# A nanobody against an Aeropyrum HTH arsR-type domain-containing protein

The target is an HTH arsR-type domain-containing protein from Aeropyrum.

Target sequence: MVKLEDIISSRGKLKILKVLFRRGQANITLIVRETGLHHRLVSKHIEELKTANIVGERRYGRLRIIYINYGEPKARILRDIVKTLDIS

Starting nanobody, numbered sequentially along the chain: QVQLQESGGGLVQPGGSLRLSCAASGSDSIAIARGWYRQAPGKQREPVAISNADGLLLYAEPVKGRFTISRDNAQNKVYLQMNSLKPEDTAVYYCWLIGRKSNYISWGQGTQVTVSS

Co-folded model of the target and the binder:
Amino acid sequence: MVKLEDIISSRGKLKILKVLFRRGQANITLIVRETGLHHRLVSKHIEELKTANIVGERRYGRLRIIYINYGEPKARILRDIVKTLDIS
Amino acid sequence: QVQLQESGGGLVQPGGSLRLSCAASGSDSIAIARGWYRQAPGKQREPVAISNADGLLLYAEPVKGRFTISRDNAQNKVYLQMNSLKPEDTAVYYCWLIGRKSNYISWGQGTQVTVSS
Repeated sequence: MVKLEDIISSRGKLKILKVLFRRGQANITLIVRETGLHHRLVSKHIEELKTANIVGERRYGRLRIIYINYGEPKARILRDIVKTLDIS
Repeated sequence: QVQLQESGGGLVQPGGSLRLSCAASGSDSIAIARGWYRQAPGKQREPVAISNADGLLLYAEPVKGRFTISRDNAQNKVYLQMNSLKPEDTAVYYCWLIGRKSNYISWGQGTQVTVSS
């Protein structure tokens, strides 16, 4: 189980979340481009964030849309603490 | 339950320094993350700095190089050393933490920092 502690310890996960908090949702290609992270690492982080119920995924054929699950309290906490921080 | 108590605010001239302190106590006071927010008059509350349990330190861009967050785990305190203060740093500064058992942020009452010439 991926805990909130594990998420806020990961620059990669925080970079992904910052893209999603700014855009509301994004496909995998956009996330890779905007974070500069390798595709495999983005995919791994997204699966972990899905397991923690922080993000969800909609599929339309080959298109994977990742979105923030704002119904999850941990997602709202993450939004509040990272929205304007420099994560580079 | 977590109780947070800030101290160290005050009035200082531009270029001066202050050190804010925040003591945590209570049943869920061992934090997975803790940090500082500030709210200037007429503005939204904004993050200033965060420290997590693994030693990650993040700062808001306007304060990088001037502010340093640190902690004393033995006394369960977090500090914000504020150097080279500017009038735009004038705000109420709140400490906060997220406990290991908690799904919400615990907030302090805030301490006023005023930087004026």

Every structure and binding outcome described here comes from computational prediction, and none has been measured.

## Mutant 1: p.Tyr59Asp

With p.Tyr59Asp, the binder is expected to bind less tightly than the starting design, which is the current lead. The swap trades an aromatic ring in CDR2 for a short, negatively charged side chain. Neither version settles into a reliable position on the target, so we cannot trace the loss to a contact.

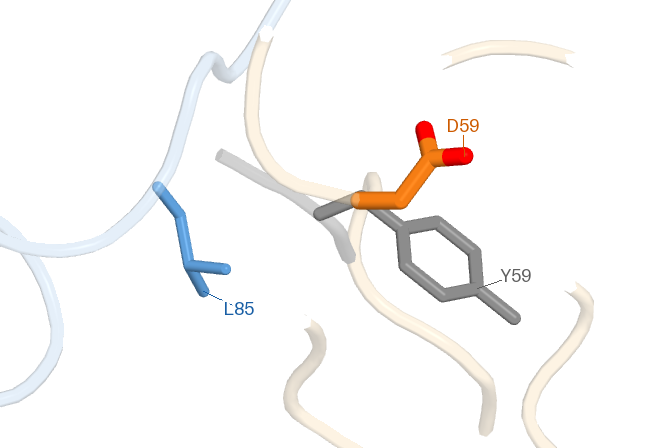
The binder's p.Tyr59Asp swap with target Leu85, showing the old side chain in gray, the new one in orange and target residues in blue. Each close-up shows one of several predicted models, with close polar atoms joined by dashes; the description keeps to bonds found in a majority of the models.

## Mutant 2: p.Asp54Asn

The p.Asp54Asn variant is predicted to engage the target about as strongly as the current lead does. This CDR2 swap removes a negative charge while keeping nearly the same shape. The docking stays uncertain, and the swap is not kept.

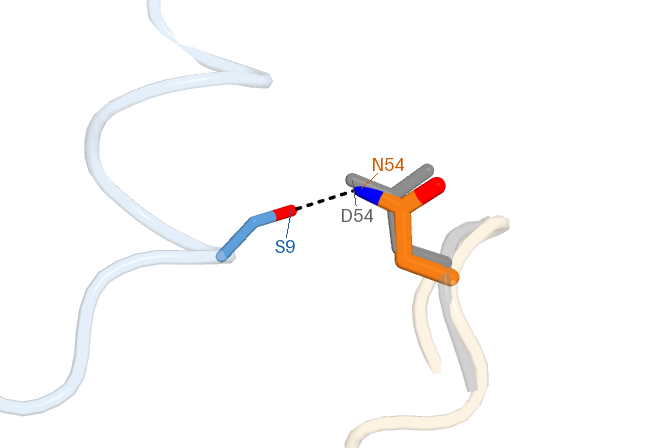
The binder's p.Asp54Asn swap with target Ser9.

## Mutant 3: p.Leu58Pro and p.Tyr59His

The variant carrying p.Leu58Pro and p.Tyr59His is predicted to show weaker binding than the current lead. Proline restricts the CDR2 backbone and removes an amide hydrogen, while histidine is smaller and more polar than tyrosine. Either could be costly, and there is no trustworthy interface to help separate them.

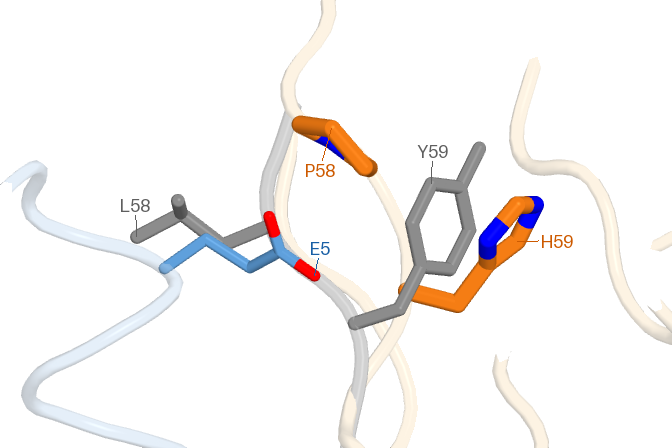
The p.Leu58Pro and p.Tyr59His swaps with target Glu5, the old binder laid onto the new pose.

## Mutant 4: p.Tyr59Ser and p.Trp96Glu

For p.Tyr59Ser with p.Trp96Glu, the predicted outcome is a loss of affinity. Aromatic rings in CDR2 and CDR3 give way to smaller, polar side chains. Losing that much nonpolar surface may hurt, but the placement remains unresolved and neither swap can be singled out.

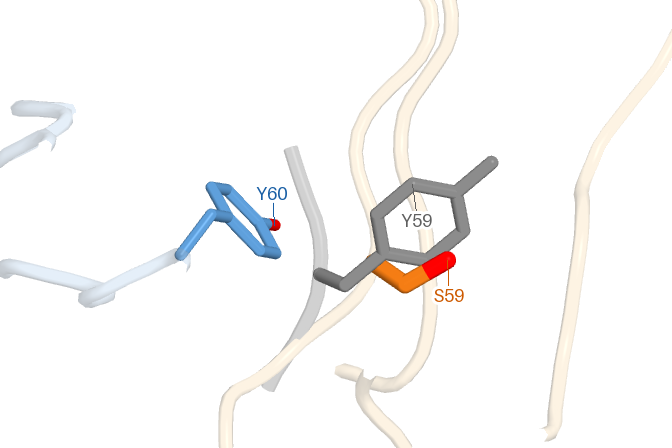
The binder's p.Tyr59Ser swap with the target's Tyr60, the old binder laid onto the new pose.

## Mutant 5: p.Asn52Tyr

With p.Asn52Tyr, the binder is expected to hold the target less tightly. A compact amide in CDR2 becomes a long, rigid aromatic side chain. The ring may be too bulky here, though without a dependable model of the complex that is only a guess.

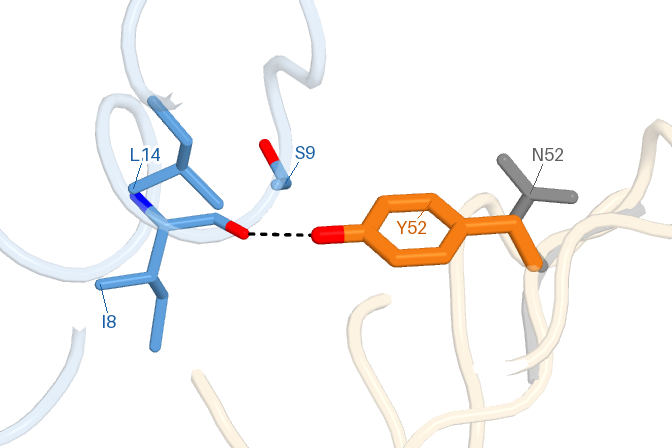
The p.Asn52Tyr swap with target Ile8, Ser9 and Leu14, the old binder laid onto the new pose.

## Mutant 6: p.Ile32Leu and p.Leu58Phe

The variant with p.Ile32Leu and p.Leu58Phe engages the target less strongly than the current lead, according to the prediction. Both swaps preserve hydrophobic character, moving a branch point in CDR1 and adding a ring in CDR2. Shape may therefore matter, but no reliable contacts emerge to show where.

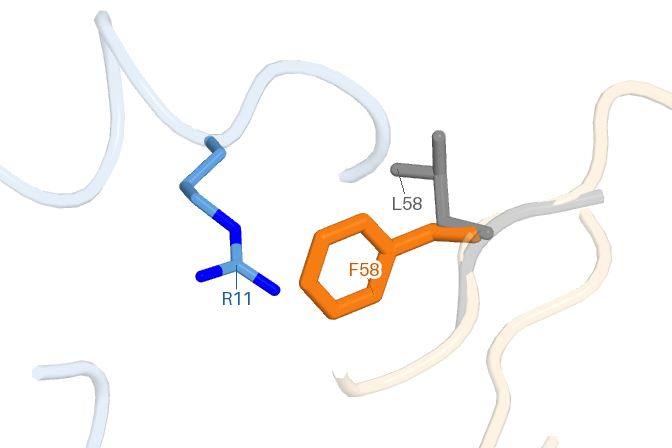
The p.Leu58Phe swap with target Arg11, the old binder laid onto the new pose.

## Mutant 7: p.Leu56Lys

The p.Leu56Lys variant is computed to bind more weakly than the current lead. Lysine puts a positive charge on a previously nonpolar CDR2 position. The binder still has no well-defined seat on the target, so the cause is open.

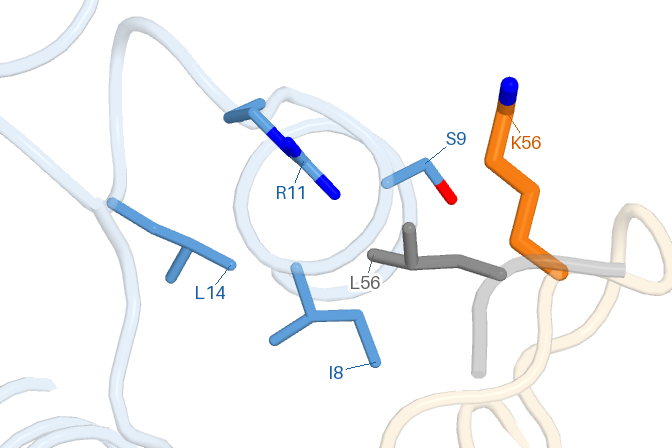
The binder's p.Leu56Lys swap with target Ile8, Ser9, Arg11 and Leu14.

## Mutant 8: p.Leu56Gly

For p.Leu56Gly, the prediction is a drop in affinity. Glycine removes the side chain and loosens the backbone. Taken with the lysine result, this suggests that position 56 benefits from an uncharged side chain of some size, although the docking is again too uncertain to confirm it.

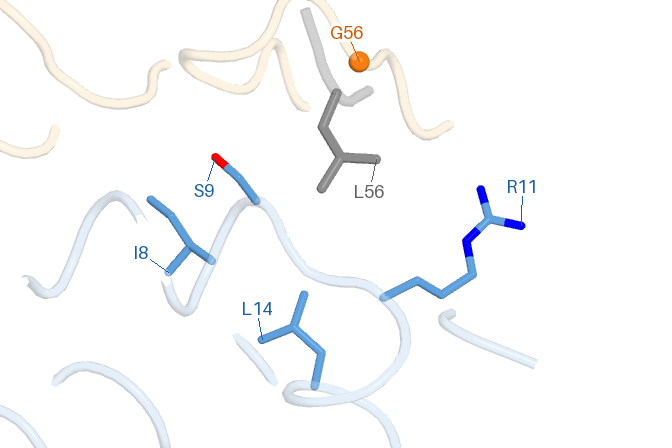
The binder's p.Leu56Gly swap with target Ile8, Ser9, Arg11 and Leu14.

## Mutant 9: p.Ile50Tyr and p.Leu56Phe

With p.Ile50Tyr and p.Leu56Phe together, the binder is expected to bind less tightly. Both CDR2 positions go from aliphatic to aromatic. The added bulk yields no convincing binding mode, and we cannot tell whether one ring or both are responsible.

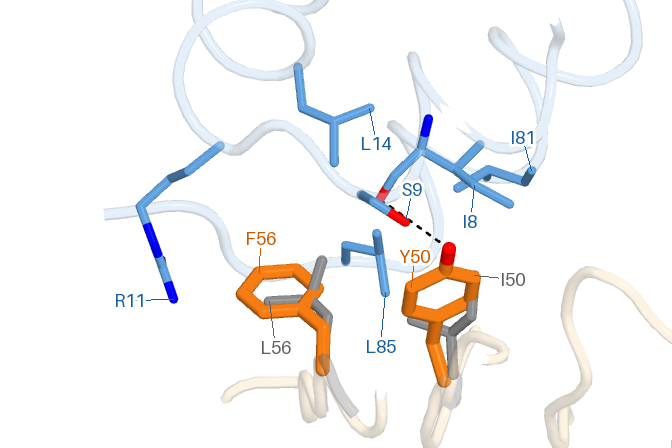
The binder's p.Ile50Tyr and p.Leu56Phe swaps with target Ile8, Ser9, Arg11, Leu14, Ile81 and Leu85.

## Mutant 10: p.Leu58Trp

The p.Leu58Trp variant is modelled as engaging the target less strongly than the current lead. Here position 58 changes alone, and a larger hydrophobic side chain fares worse than leucine. That hints at a need for a particular shape, with no credible contacts to test the idea against.

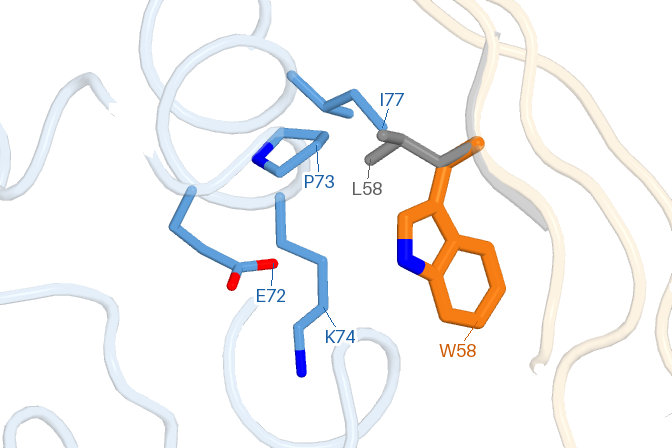
The p.Leu58Trp swap with target Glu72, Pro73, Lys74 and Ile77, the old binder laid onto the new pose.

## Mutant 11: p.Leu58Trp and p.Tyr59Trp

The variant combining p.Leu58Trp with p.Tyr59Trp is expected to show weaker binding than the current lead. A neighbouring indole in CDR2 does not rescue the tryptophan at 58, and the binder's orientation remains undetermined. The starting design is still the current lead.

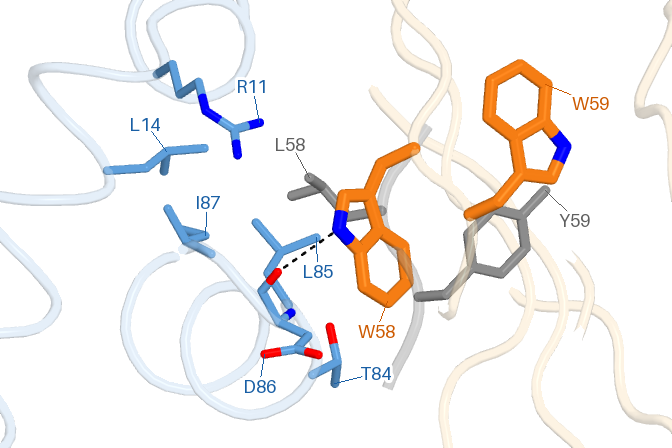
The binder's p.Leu58Trp and p.Tyr59Trp swaps with target Arg11, Leu14, Thr84, Leu85, Asp86 and Ile87.

## Mutant 12: p.Leu56Met and p.Ile98Leu

For p.Leu56Met with p.Ile98Leu, the predicted outcome is a gain of affinity. Where the old residues had no assignable partners, we now have a well-defined complex. The binder's Met56, in CDR2, lies along target Ser9, Ser10 and Arg11. Its Leu98, in CDR3, rests against target Leu4 and Ile77, both on helices.

Methionine is flexible and uncharged, so it can plausibly follow a surface where glycine offers nothing, a ring fits awkwardly and lysine would be repelled by target Arg11. Leucine suits its aliphatic partners and may reach them better than the beta-branched isoleucine. Neither swap is tested alone, so the credit belongs to the pair, and this mutant becomes the current lead.

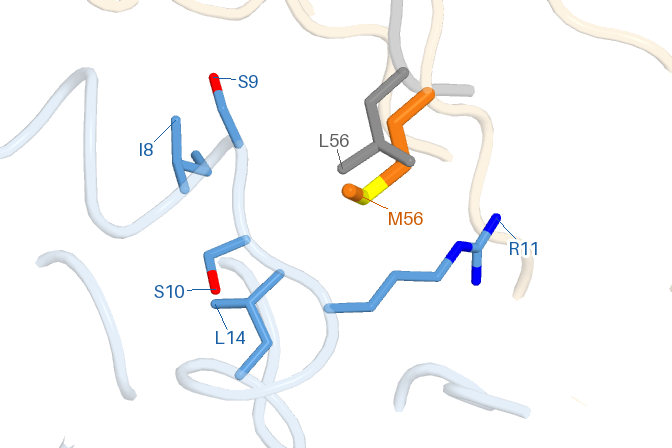
The binder's p.Leu56Met swap with target Ile8, Ser9, Ser10, Arg11 and Leu14.

## Mutant 13: p.Leu58Asn

With p.Leu58Asn, the binder is expected to bind far less tightly. In the current lead, Leu58 nestles against Leu85 and Ile87 in the target's C-terminal tail. With asparagine, the model can no longer place the binder with any assurance.

The side chains are similar in size, so I infer that this patch needs a nonpolar partner. The earlier results with proline, phenylalanine and tryptophan are consistent with a further preference for leucine's shape.

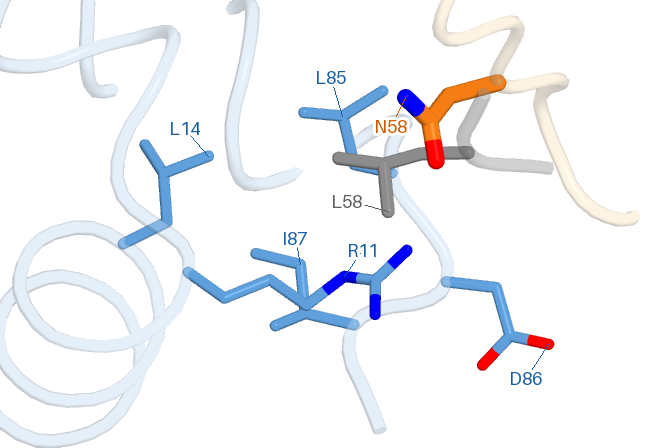
The binder's p.Leu58Asn swap with target Arg11, Leu14, Leu85, Asp86 and Ile87.

## Mutant 14: p.Asp54Asn

Made on the current lead, the p.Asp54Asn variant is predicted to engage the target more strongly. The binder's Asp54 hydrogen-bonds to target Ser9, whereas Asn54 simply sits against it. Elsewhere, binder Asn103 picks up target Leu4, binder Tyr37 loses its hydrogen bond to the backbone of target Asp80, and binder Ile105 leaves target Ile81.

This mixed exchange does not explain the gain, though a neutral amide may be easier to bury than a carboxylate. The same swap made no clear difference in the starting design, perhaps because it pays only once the binder is seated. This mutant is now the current lead.

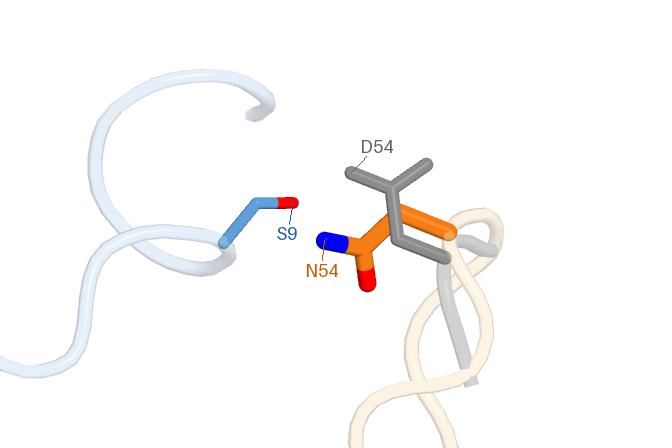
The binder's p.Asp54Asn swap with target Ser9.

## Mutant 15: p.Leu57Gln

The p.Leu57Gln variant is predicted to bind more weakly than the current lead. Both leucine and glutamine at this CDR2 position only graze target Arg11, and binder Tyr37 even regains its hydrogen bond to the backbone of target Asp80. The contacts do not account for the loss. Leucine may help hold CDR2 in shape, and it stays.

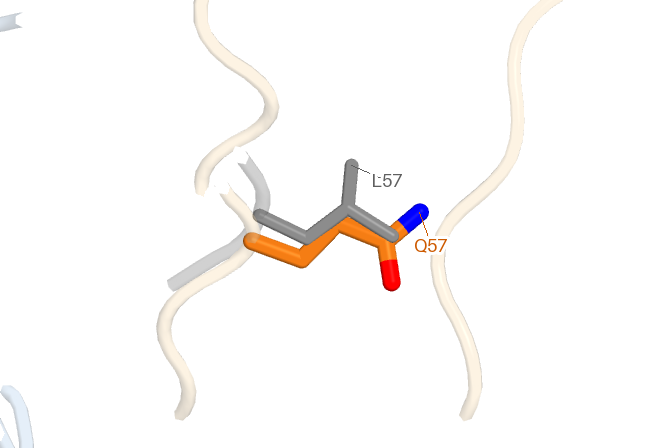
The binder's p.Leu57Gln swap, with no target residue close enough to be drawn.

## Mutant 16: p.Ile32Val and p.Tyr59Lys

For p.Ile32Val with p.Tyr59Lys, the model predicts a loss of affinity. The binder's Ile32 touches target Leu4, Glu5 and Ile8, while the shorter valine no longer reaches Leu4. Lys59 keeps the backbone-to-backbone hydrogen bond that Tyr59 makes with target Asp86.

Binder Asn52 also stops leaning on target Ile8, and binder Asn54 on target Ser9. Looser packing around the target's N-terminal helix is a reasonable explanation, but either swap could be behind it. Neither is kept.

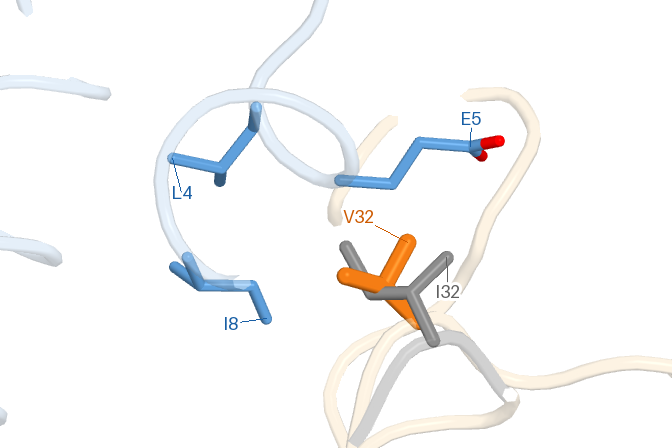
The binder's p.Ile32Val swap with target Leu4, Glu5 and Ile8.

## Mutant 17: p.Asn52Ile

With p.Asn52Ile, the binder is expected to bind more tightly. Its Asn52 touches target Ile8 and hydrogen-bonds to that residue's backbone. Isoleucine gives up the bond but lies against both Ile8 and Ser9. In the binder's framework, Tyr37 now contacts target Asp80 and hydrogen-bonds to it.

A compact hydrophobic side chain seems to be worth more here than the polar bond, and tyrosine's earlier showing suggests a limit on bulk. The swap goes into the current lead.

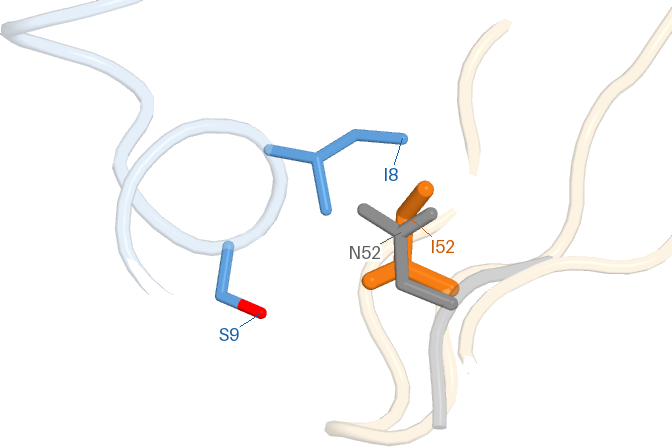
The binder's p.Asn52Ile swap with target Ile8 and Ser9.

## Mutant 18: p.Ile32Met

The p.Ile32Met variant is computed to engage the target about as strongly as the current lead. Binder Ile32 now touches only target Leu4 and Glu5, and the longer methionine adds Ile8. In exchange, binder Tyr37 loses its hold on target Asp80, hydrogen bond included, and binder Ile52 slips off target Ser9. The changes appear to cancel, and isoleucine stays.

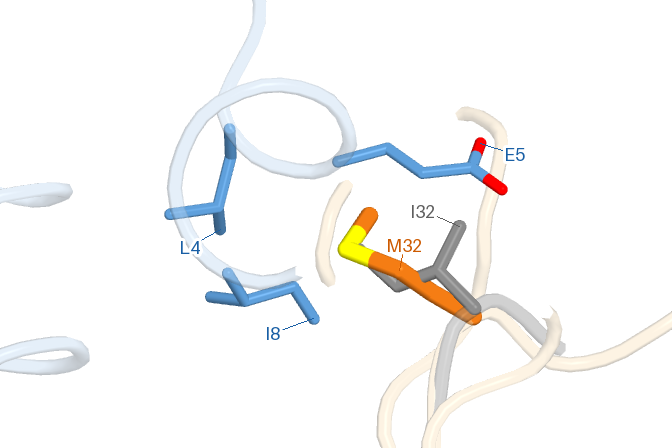
The binder's p.Ile32Met swap with target Leu4, Glu5 and Ile8.

## Mutant 19: p.Tyr59Glu

The p.Tyr59Glu variant is predicted to show much weaker binding than the current lead. The binder shifts on the target, and the backbone hydrogen bond from position 59 to target Asp86 gives way to a glancing contact with target Thr84. Binder Pro47 and Ile50 both lose target Leu85, and binder Ile52 loses target Ser9.

Although the lost bond uses only backbone atoms, the side chain evidently matters. Every mutant lacking Tyr59 has fared worse, so the tyrosine may support this stretch of CDR2. An acid close to target Asp86 could add repulsion, which also fits the aspartate result.

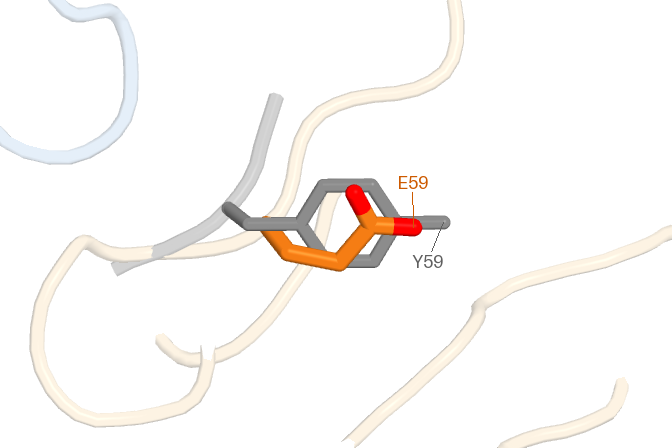
The p.Tyr59Glu swap, with the old binder laid onto the new pose and no target residue close enough to be drawn.

## The best design

Mutant 17 is the best overall, carrying p.Asn52Ile, p.Asp54Asn, p.Leu56Met and p.Ile98Leu. It is predicted to bind far better than the starting design, with a confidently modelled interface.

Final sequence: QVQLQESGGGLVQPGGSLRLSCAASGSDSIAIARGWYRQAPGKQREPVAISIANGMLLYAEPVKGRFTISRDNAQNKVYLQMNSLKPEDTAVYYCWLLGRKSNYISWGQGTQVTVSS

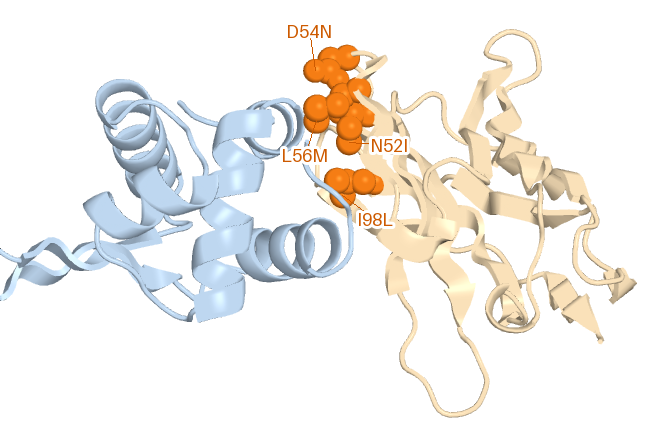
The whole final complex, with the target in pale blue, the binder in pale orange and side chains that differ from the start as orange spheres.

## What this target wants from a binder

The predictions favor hydrophobic side chains of moderate size against both ends of the target chain. At the C-terminal end, binder Leu58 covers target Leu85 and Ile87, Pro47 meets Leu85, and Ile50 spans Ile81 and Leu85. From CDR3, binder Trp96 meets target Ile81, Ile105 meets Ile77, and Leu98 bridges Ile77 and Leu4.

At the N-terminal end, they favor uncharged residues. The binder's position 32 takes isoleucine or methionine against target Leu4 and Glu5, with Asn103 also touching Leu4. Binder Ile52 covers target Ile8 and Ser9, and the flexible Met56 follows Ser9 and Arg11. Binder Asn54 hydrogen-bonds to the backbone of target Ser9 in the final model.

Polar contacts complete the modelled interface. Binder Tyr59 pairs its backbone with that of target Asp86, and binder Tyr37 hydrogen-bonds to target Asp80. Binder Arg100 forms a salt bridge with target Glu5, while binder Lys64 forms one with Asp86 and hydrogen-bonds to Ser88. Binder Glu61 sits near the like-charged Asp86, a possible liability that remains untested.

Above all, the predictions argue against asparagine at binder position 58 and an acid at 59. They also disfavor large rings at 52 and 58, lysine or glycine at 56, and glutamine at 57, even though that position hardly meets the target.